The target was the bacterial ribonuclease VapC.

Target sequence: MVLVDTSVWIRFLANRAPFARQLDELLGQGEVCGHDFVMGELLIGDKGGRKQLLADYALMRQAPVVSHREVVEFVRQRRLHGRGIGWIDTHLLASALVSHIKLWTADPRLGEVARDLGIDYE

Starting minibinder sequence: MNRAELKAELERLLDILSKLYQLPIKNQVRDANGASSKQEKKDAKATIAEASKLIYFYVGEKKKVLKALGM

Folding the sequences together gives this model.
Amino acid sequence: MVLVDTSVWIRFLANRAPFARQLDELLGQGEVCGHDFVMGELLIGDKGGRKQLLADYALMRQAPVVSHREVVEFVRQRRLHGRGIGWIDTHLLASALVSHIKLWTADPRLGEVARDLGIDYE
Amino acid sequence: MNRAELKAELERLLDILSKLYQLPIKNQVRDANGASSKQEKKDAKATIAEASKLIYFYVGEKKKVLKALGM
Repeated sequence: MVLVDTSVWIRFLANRAPFARQLDELLGQGEVCGHDFVMGELLIGDKGGRKQLLADYALMRQAPVVSHREVVEFVRQRRLHGRGIGWIDTHLLASALVSHIKLWTADPRLGEVARDLGIDYE
Repeated sequence: MNRAELKAELERLLDILSKLYQLPIKNQVRDANGASSKQEKKDAKATIAEASKLIYFYVGEKKKVLKALGM
């Protein structure tokens, strides 16, 4: 199972190589893990073409959302602040860690943090 | 089945259903971008039709397990 962040999903939806083929392969293998915050970001960005995607997304396995207080403590303990990542990114990192899965991102800053935590998908 | 076995069976069914639900996502973007040949579109429709039959079956099995768990 791989937790796929919004940056990869956006590139997949835009048919951008290599993300389009690689995510297509993971979906065919059934190895994609969802997250409510990724779904929320895809919803906010929907200009009218994502209704079916979001319906199907909600039906696949979802990583658990880590509580706000636990993520705040996680950010402090691992010193994740000041590294150019967003708040939703910290939730995705926490969810991937507690689920013992990898995080796949196209964002270089988030990718570096995931690598430092030993959970980058590449 | 005892309660532990029912919970393990439910987890197995949810995993199967999660994998099946990813097939419509995969083929949806390919068709929308116009990259699929006629044969690829035919194969995708057959894949989705097969996935739908399996989803229907495993949703039924999931309902039985949930009922047995009192859920």

All structures and binding outcomes described here were computed predictions, and none was measured in an experiment.

The first design introduced p.Ile25Phe into the binder's first helix, where isoleucine had nestled against target Trp9, Leu27, Leu53 and Asp56. It came out far behind in the prediction, leaving the starting sequence as the current lead. No reliable bound arrangement emerged, possibly because this largely hydrophobic pocket could not comfortably hold an aromatic ring.

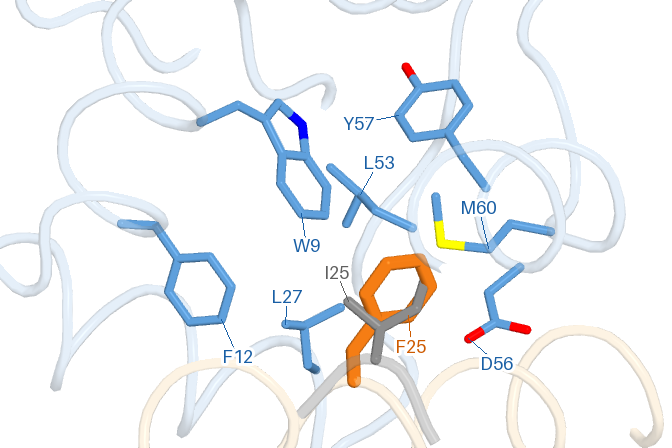
The p.Ile25Phe site, with the old side chain gray, the new one orange and target residues, including Trp9, Leu27 and Leu53, blue. Each close-up shows one of several predicted models, with close polar atoms joined by dashes; the discussion ignores those that don't recur across predictions.

In the same helix, p.Lys26Ser replaced a lysine that touched target Asp24, Leu27 and Gly28 and formed a salt bridge with Asp24. This design was predicted to bind more tightly and became the current lead. Serine hydrogen-bonded to Asp24 and still touched Leu27, while binder Gln28 gained a hydrogen bond to target Asp56. A short polar side chain may have let the helix settle more favorably.

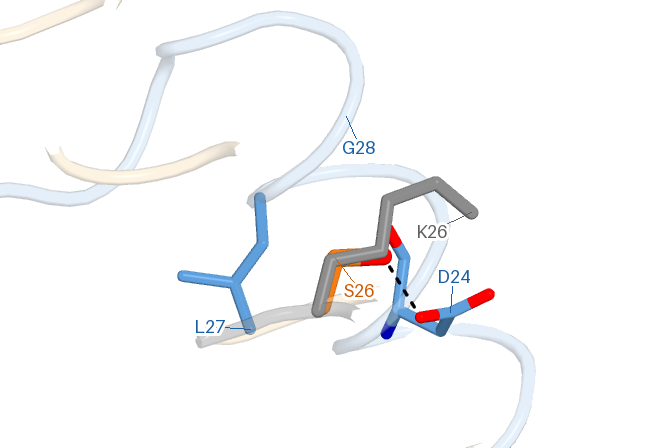
The p.Lys26Ser site with target Asp24, Leu27 and Gly28.

The substitution p.Leu14Glu altered a first-helix leucine that only grazed target Arg61. The result was a predicted loss, and leucine stayed. Glutamate also merely brushed Arg61, forming no salt bridge despite its opposite charge, so the contacts did not explain the loss.

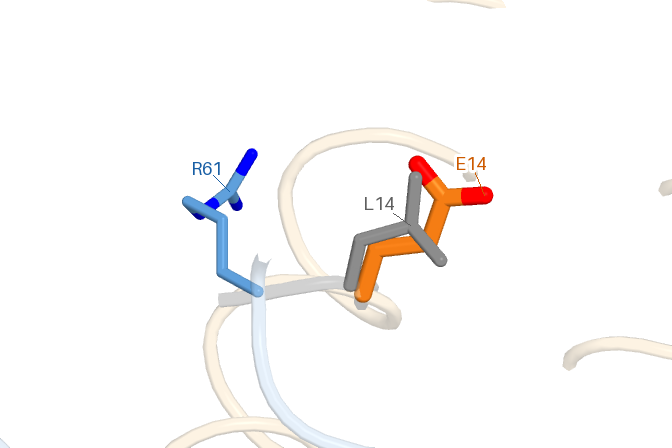
The p.Leu14Glu site with target Arg61.

One turn along, p.Ser18Trp replaced a serine that lay against target Met60 and Arg61 and hydrogen-bonded to the Arg61 backbone. Predicted binding was weaker, and the substitution was dropped. Tryptophan touched the same residues without that hydrogen bond. Binder Ile25 gained contact with Met60, but binder Glu11 and Asp15 lost their salt bridges to Arg61. The large ring probably disturbed the polar network around that arginine.

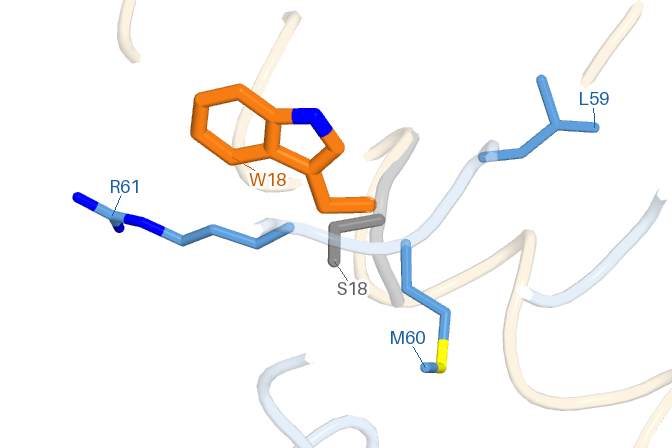
The p.Ser18Trp site with target Leu59, Met60 and Arg61.

At the end of the first helix, p.Ala32Ser changed an alanine that had no consistent contact with VapC. The design fell behind the current lead in the prediction and was set aside. Serine found no lasting partner either, so the contacts offered no explanation, although its lower helix propensity might have mattered.

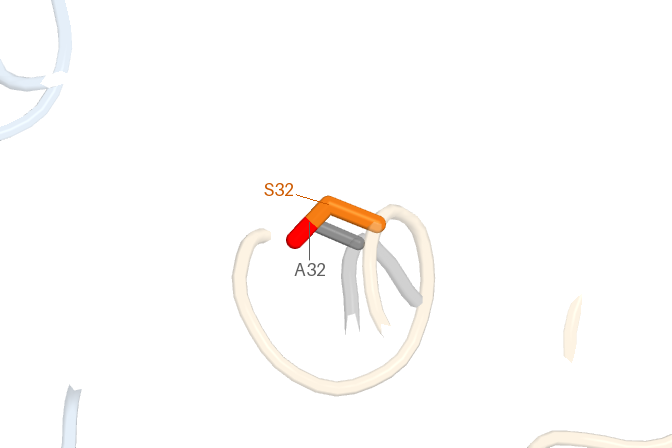
The p.Ala32Ser site, with no target residue near enough to draw.

The next design carried p.Asp15Gln, at a first-helix aspartate that formed a salt bridge with target Arg61. It was predicted to bind more weakly, so aspartate was retained. Neutral glutamine hardly reached the arginine, which suggested that the charge pair had been useful.

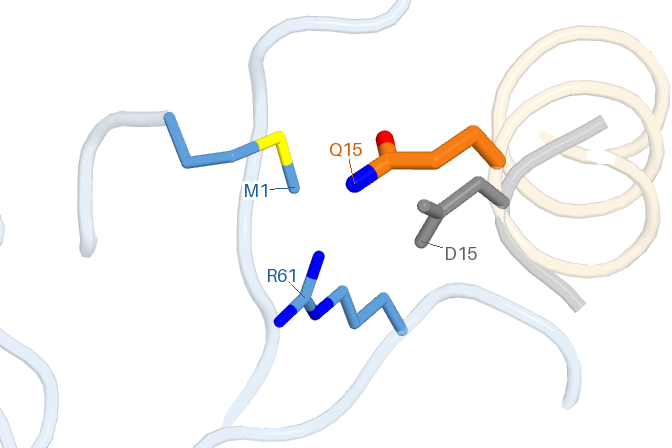
The p.Asp15Gln site with target Met1 and Arg61.

With p.Gln22Ile, the change fell on a first-helix glutamine that rested against target Leu27, Gly30, Val32 and Met60 and hydrogen-bonded to the backbone of target Glu31 and Val32. A large predicted loss followed, and the current lead stood. The binder could not be placed with confidence. A plausible cause was that isoleucine's side chain had no polar group to offer the target backbone.

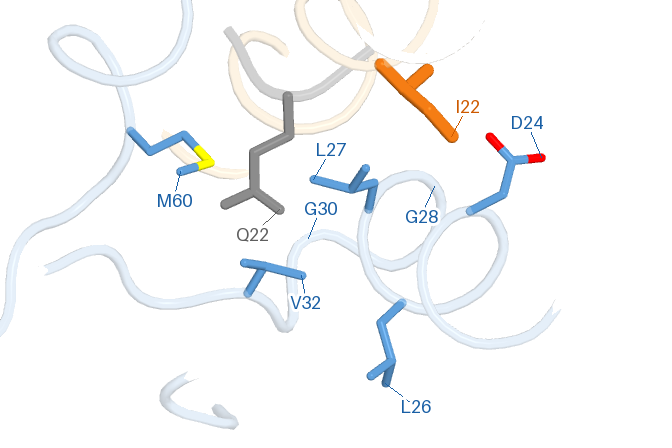
The p.Gln22Ile site with target residues including Leu27, Gly30, Val32 and Met60.

Late in the first helix, p.Val29Trp replaced a valine that leaned on target Phe12. The design came out ahead in the prediction and became the current lead. Tryptophan spread across target Phe12, Ala20, Arg21 and Asp24 and hydrogen-bonded to the Phe12 backbone. Binder Ile25 also reached Phe12, binder Arg30 settled against Asp24, and binder Gln22 gained a hydrogen bond to the backbone of target Gly30. The indole likely covered surface that valine could not reach while adding a hydrogen-bond donor.

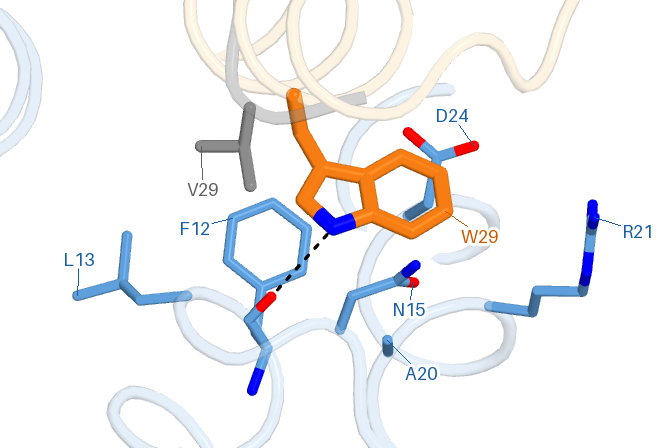
The p.Val29Trp site with target residues including Phe12, Ala20, Arg21 and Asp24.

The substitution p.Lys19Ala shortened a first-helix lysine that lay against target Gly30. It brought a predicted gain and was carried forward. Alanine only skimmed Gly30, binder Gln22 lost its hydrogen bond to that residue, and binder Leu14 came to rest on target Arg61. These shifts gave no clear explanation, though alanine's preference for helices may have helped.

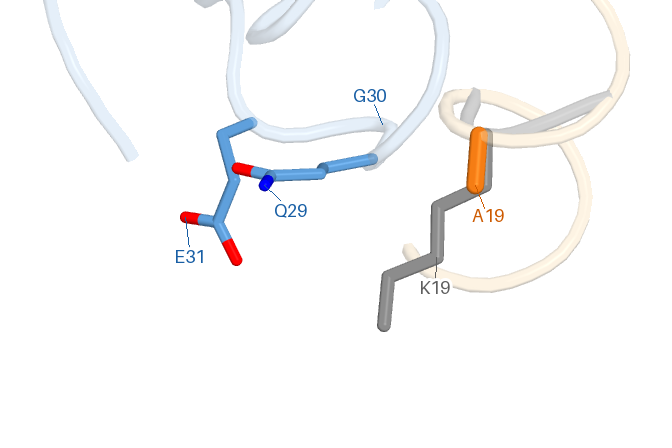
The p.Lys19Ala site with target Gln29, Gly30 and Glu31.

Next, p.Pro24Arg replaced a first-helix proline in marginal contact with target Asp56. This design was predicted to bind far more tightly and took over as the current lead. Arginine formed a salt bridge with Asp56. Binder Tyr21, Ser26 and Trp29 gained packing against target Asp56, Leu27 and Asn15, respectively, while binder Asn33 lost its packing against Asn15. Both the new charge pair and the removal of a helix-distorting proline could have contributed, and this design did not separate them.

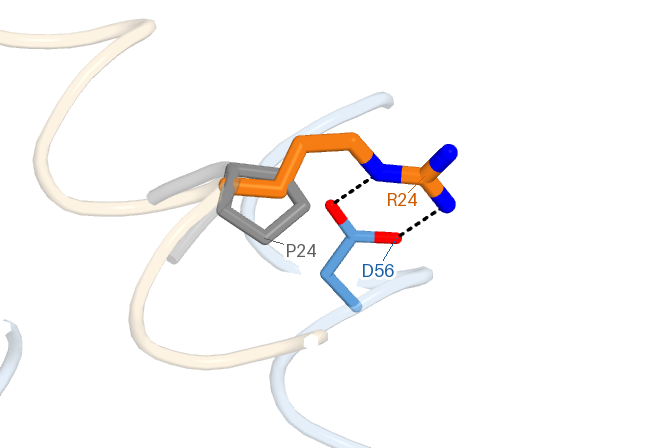
The p.Pro24Arg site with target Asp56.

In p.Gln22Tyr, the residue replaced was again the glutamine bonded to the backbone of target Glu31 and Val32. The prediction put it far behind the current lead, and it was discarded. Tyrosine kept glutamine's packing partners and the bond to Val32, but not the bond to Glu31. Binder Glu11 lost its backbone hydrogen bond to target Arg61, and binder Leu14 and Ser18 lost packing against target Arg61 and Met60, respectively. The ring seemed a poor substitute for the amide and may have displaced the helix.

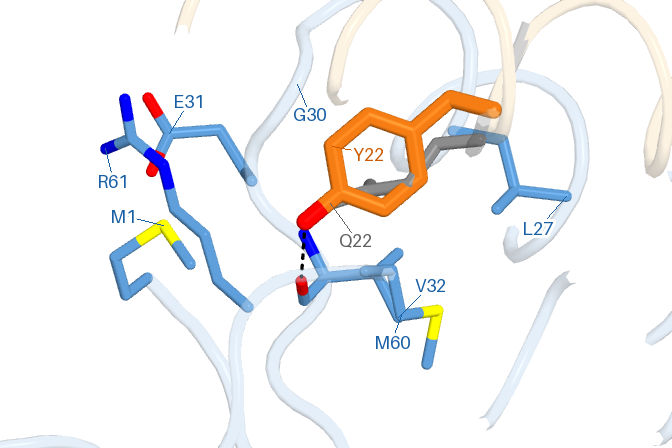
The p.Gln22Tyr site with target residues including Glu31, Val32, Met60 and Arg61.

The substitution p.Ile25Trp changed the isoleucine seated among target Trp9, Leu27, Leu53 and Asp56. Predicted binding was much weaker, and isoleucine stayed. Tryptophan kept those neighbors and added target Tyr57 and Met60, but binder Asn33 lost its hydrogen bonds to target Leu13 and Asn15. Together with the phenylalanine result, this suggested that aromatic bulk here kept the binder from seating well.

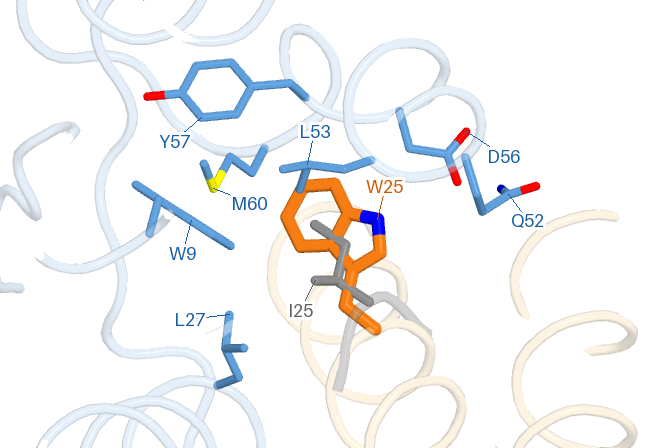
The p.Ile25Trp site with target residues including Trp9, Leu27, Leu53, Tyr57 and Met60.

Another first-helix design, p.Tyr21Arg, replaced a tyrosine lying against target Asp56 and Leu59. It came out about level in the prediction and was not adopted. Arginine preserved both contacts and added a salt bridge to Asp56, perhaps of little value because binder Arg24 already paired with that charge.

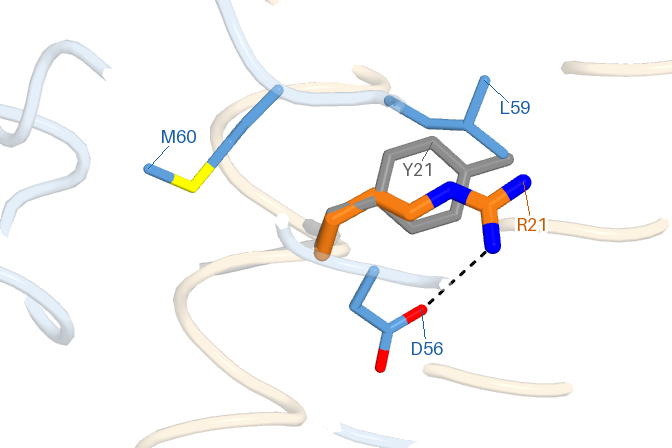
The p.Tyr21Arg site with target Asp56, Leu59 and Met60.

With p.Gln22Asn, the glutamine that touched target Leu27, Gly30, Val32 and Met60 was shortened by one carbon. Predicted binding was essentially unchanged, and the current lead remained. Asparagine no longer reached Met60 but kept the hydrogen bonds to the backbone of target Glu31 and Val32. Set beside isoleucine and tyrosine, it pointed to the amide as the important feature.

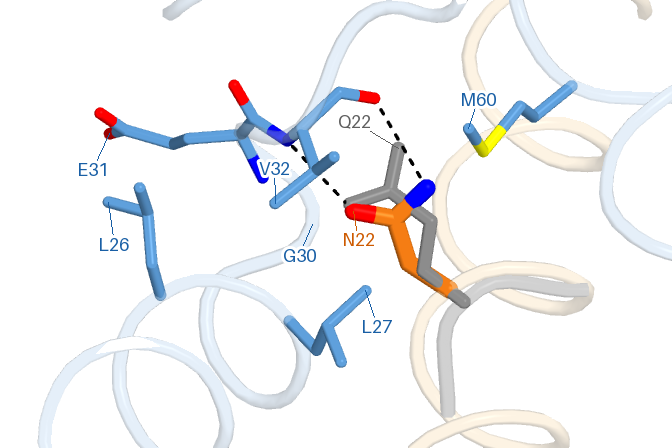
The p.Gln22Asn site with target residues including Leu27, Glu31, Val32 and Met60.

In the loop after the first helix, p.Gly34Asn replaced a glycine whose backbone hydrogen-bonded to target Arg21. The prediction showed neither clear gain nor loss, so glycine was kept. The new asparagine made no persistent contact. Binder Asn33 gained a hydrogen bond to target Asn15 while losing its backbone bond to that residue and its bond to target Leu13, a rearrangement that may have partly compensated.

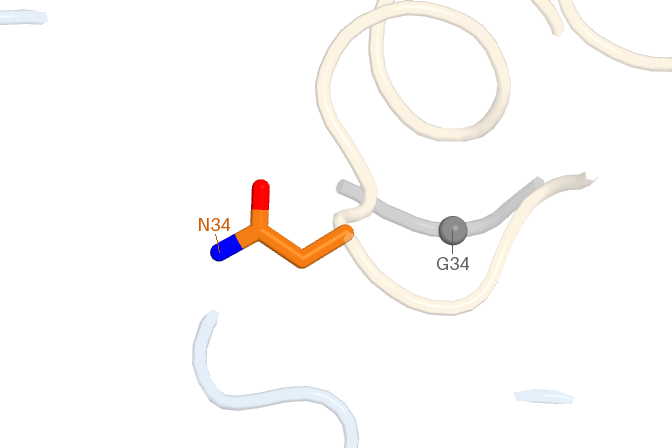
The p.Gly34Asn site, with the old binder laid onto the new pose and no target residue near enough to draw.

The substitution p.Leu14Ile exchanged the leucine now resting on target Arg61 for its isomer. The design roughly tied with the current lead in the prediction and was not carried forward. Isoleucine maintained the contact, although binder Glu11 lost its backbone hydrogen bond to Arg61. Either aliphatic side chain appeared adequate.

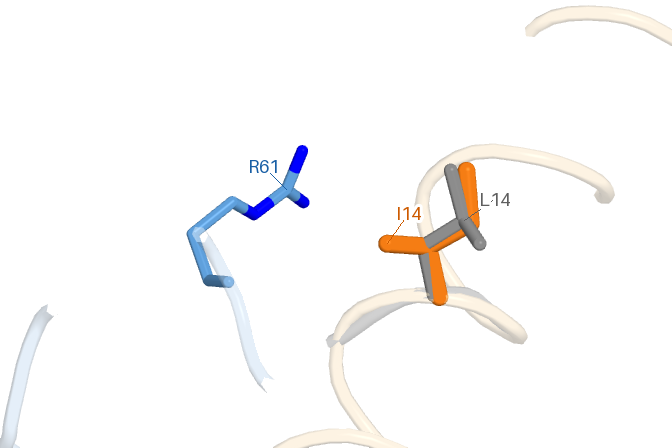
The p.Leu14Ile site with target Arg61.

Earlier in that helix, p.Glu11Leu replaced a glutamate that held target Arg61 through a salt bridge and a backbone hydrogen bond. Predicted binding stayed about the same, and glutamate remained. Leucine had no stable target contact, and binder Leu14 also lost its packing against Arg61, suggesting that these peripheral interactions contributed little.

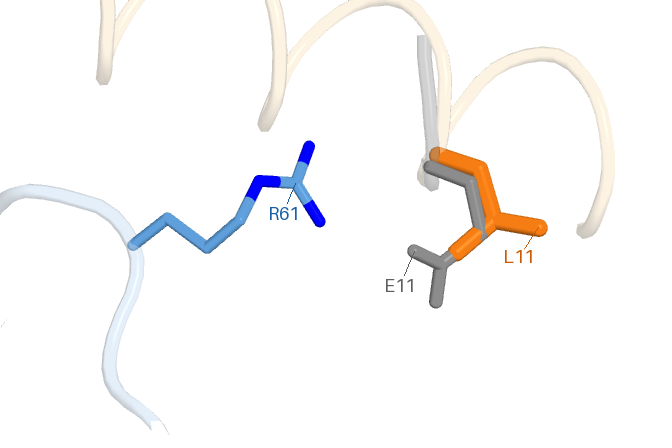
The p.Glu11Leu site with target Arg61.

The best design overall combined p.Lys19Ala, p.Pro24Arg, p.Lys26Ser and p.Val29Trp, and was predicted to bind far more tightly than the starting minibinder.

Final sequence: MNRAELKAELERLLDILSALYQLRISNQWRDANGASSKQEKKDAKATIAEASKLIYFYVGEKKKVLKALGM

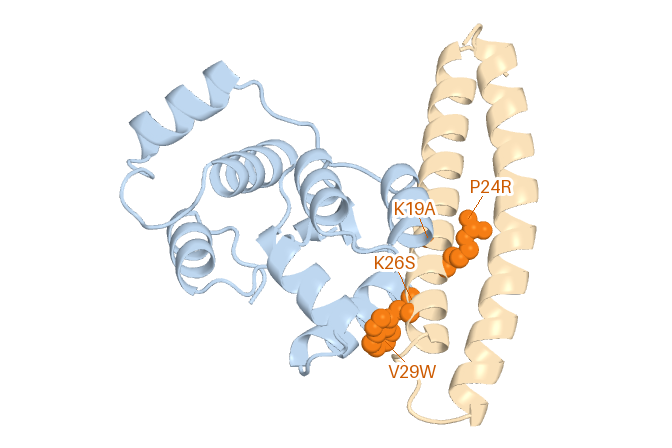
The final complex, with the target pale blue, the binder pale orange and side chains that differ from the start shown as orange spheres.

The predictions favored an interface carried by the binder's first helix. At its center, they preferred an amide at position 22, glutamine or asparagine, for the backbone of target Glu31 and Val32, and a compact aliphatic residue, Ile25, for the pocket lined by target Trp9, Leu27 and Leu53. Around these, they favored binder Arg24 opposite target Asp56, a small polar Ser26 beside target Asp24, a broad Trp29 against target Phe12, and alanine over lysine at binder position 19. Near target Arg61, the preferred binder residues were an acidic Asp15, a small hydrogen-bonding Ser18 and an aliphatic residue at 14. Binder positions 11, 21 and 34 each tolerated the alternative tried. The choices to avoid, according to the predictions, were above all aromatic rings at binder position 25 and isoleucine or tyrosine at 22, along with proline at 24, tryptophan at 18, glutamate at 14, glutamine at 15 and serine at 32.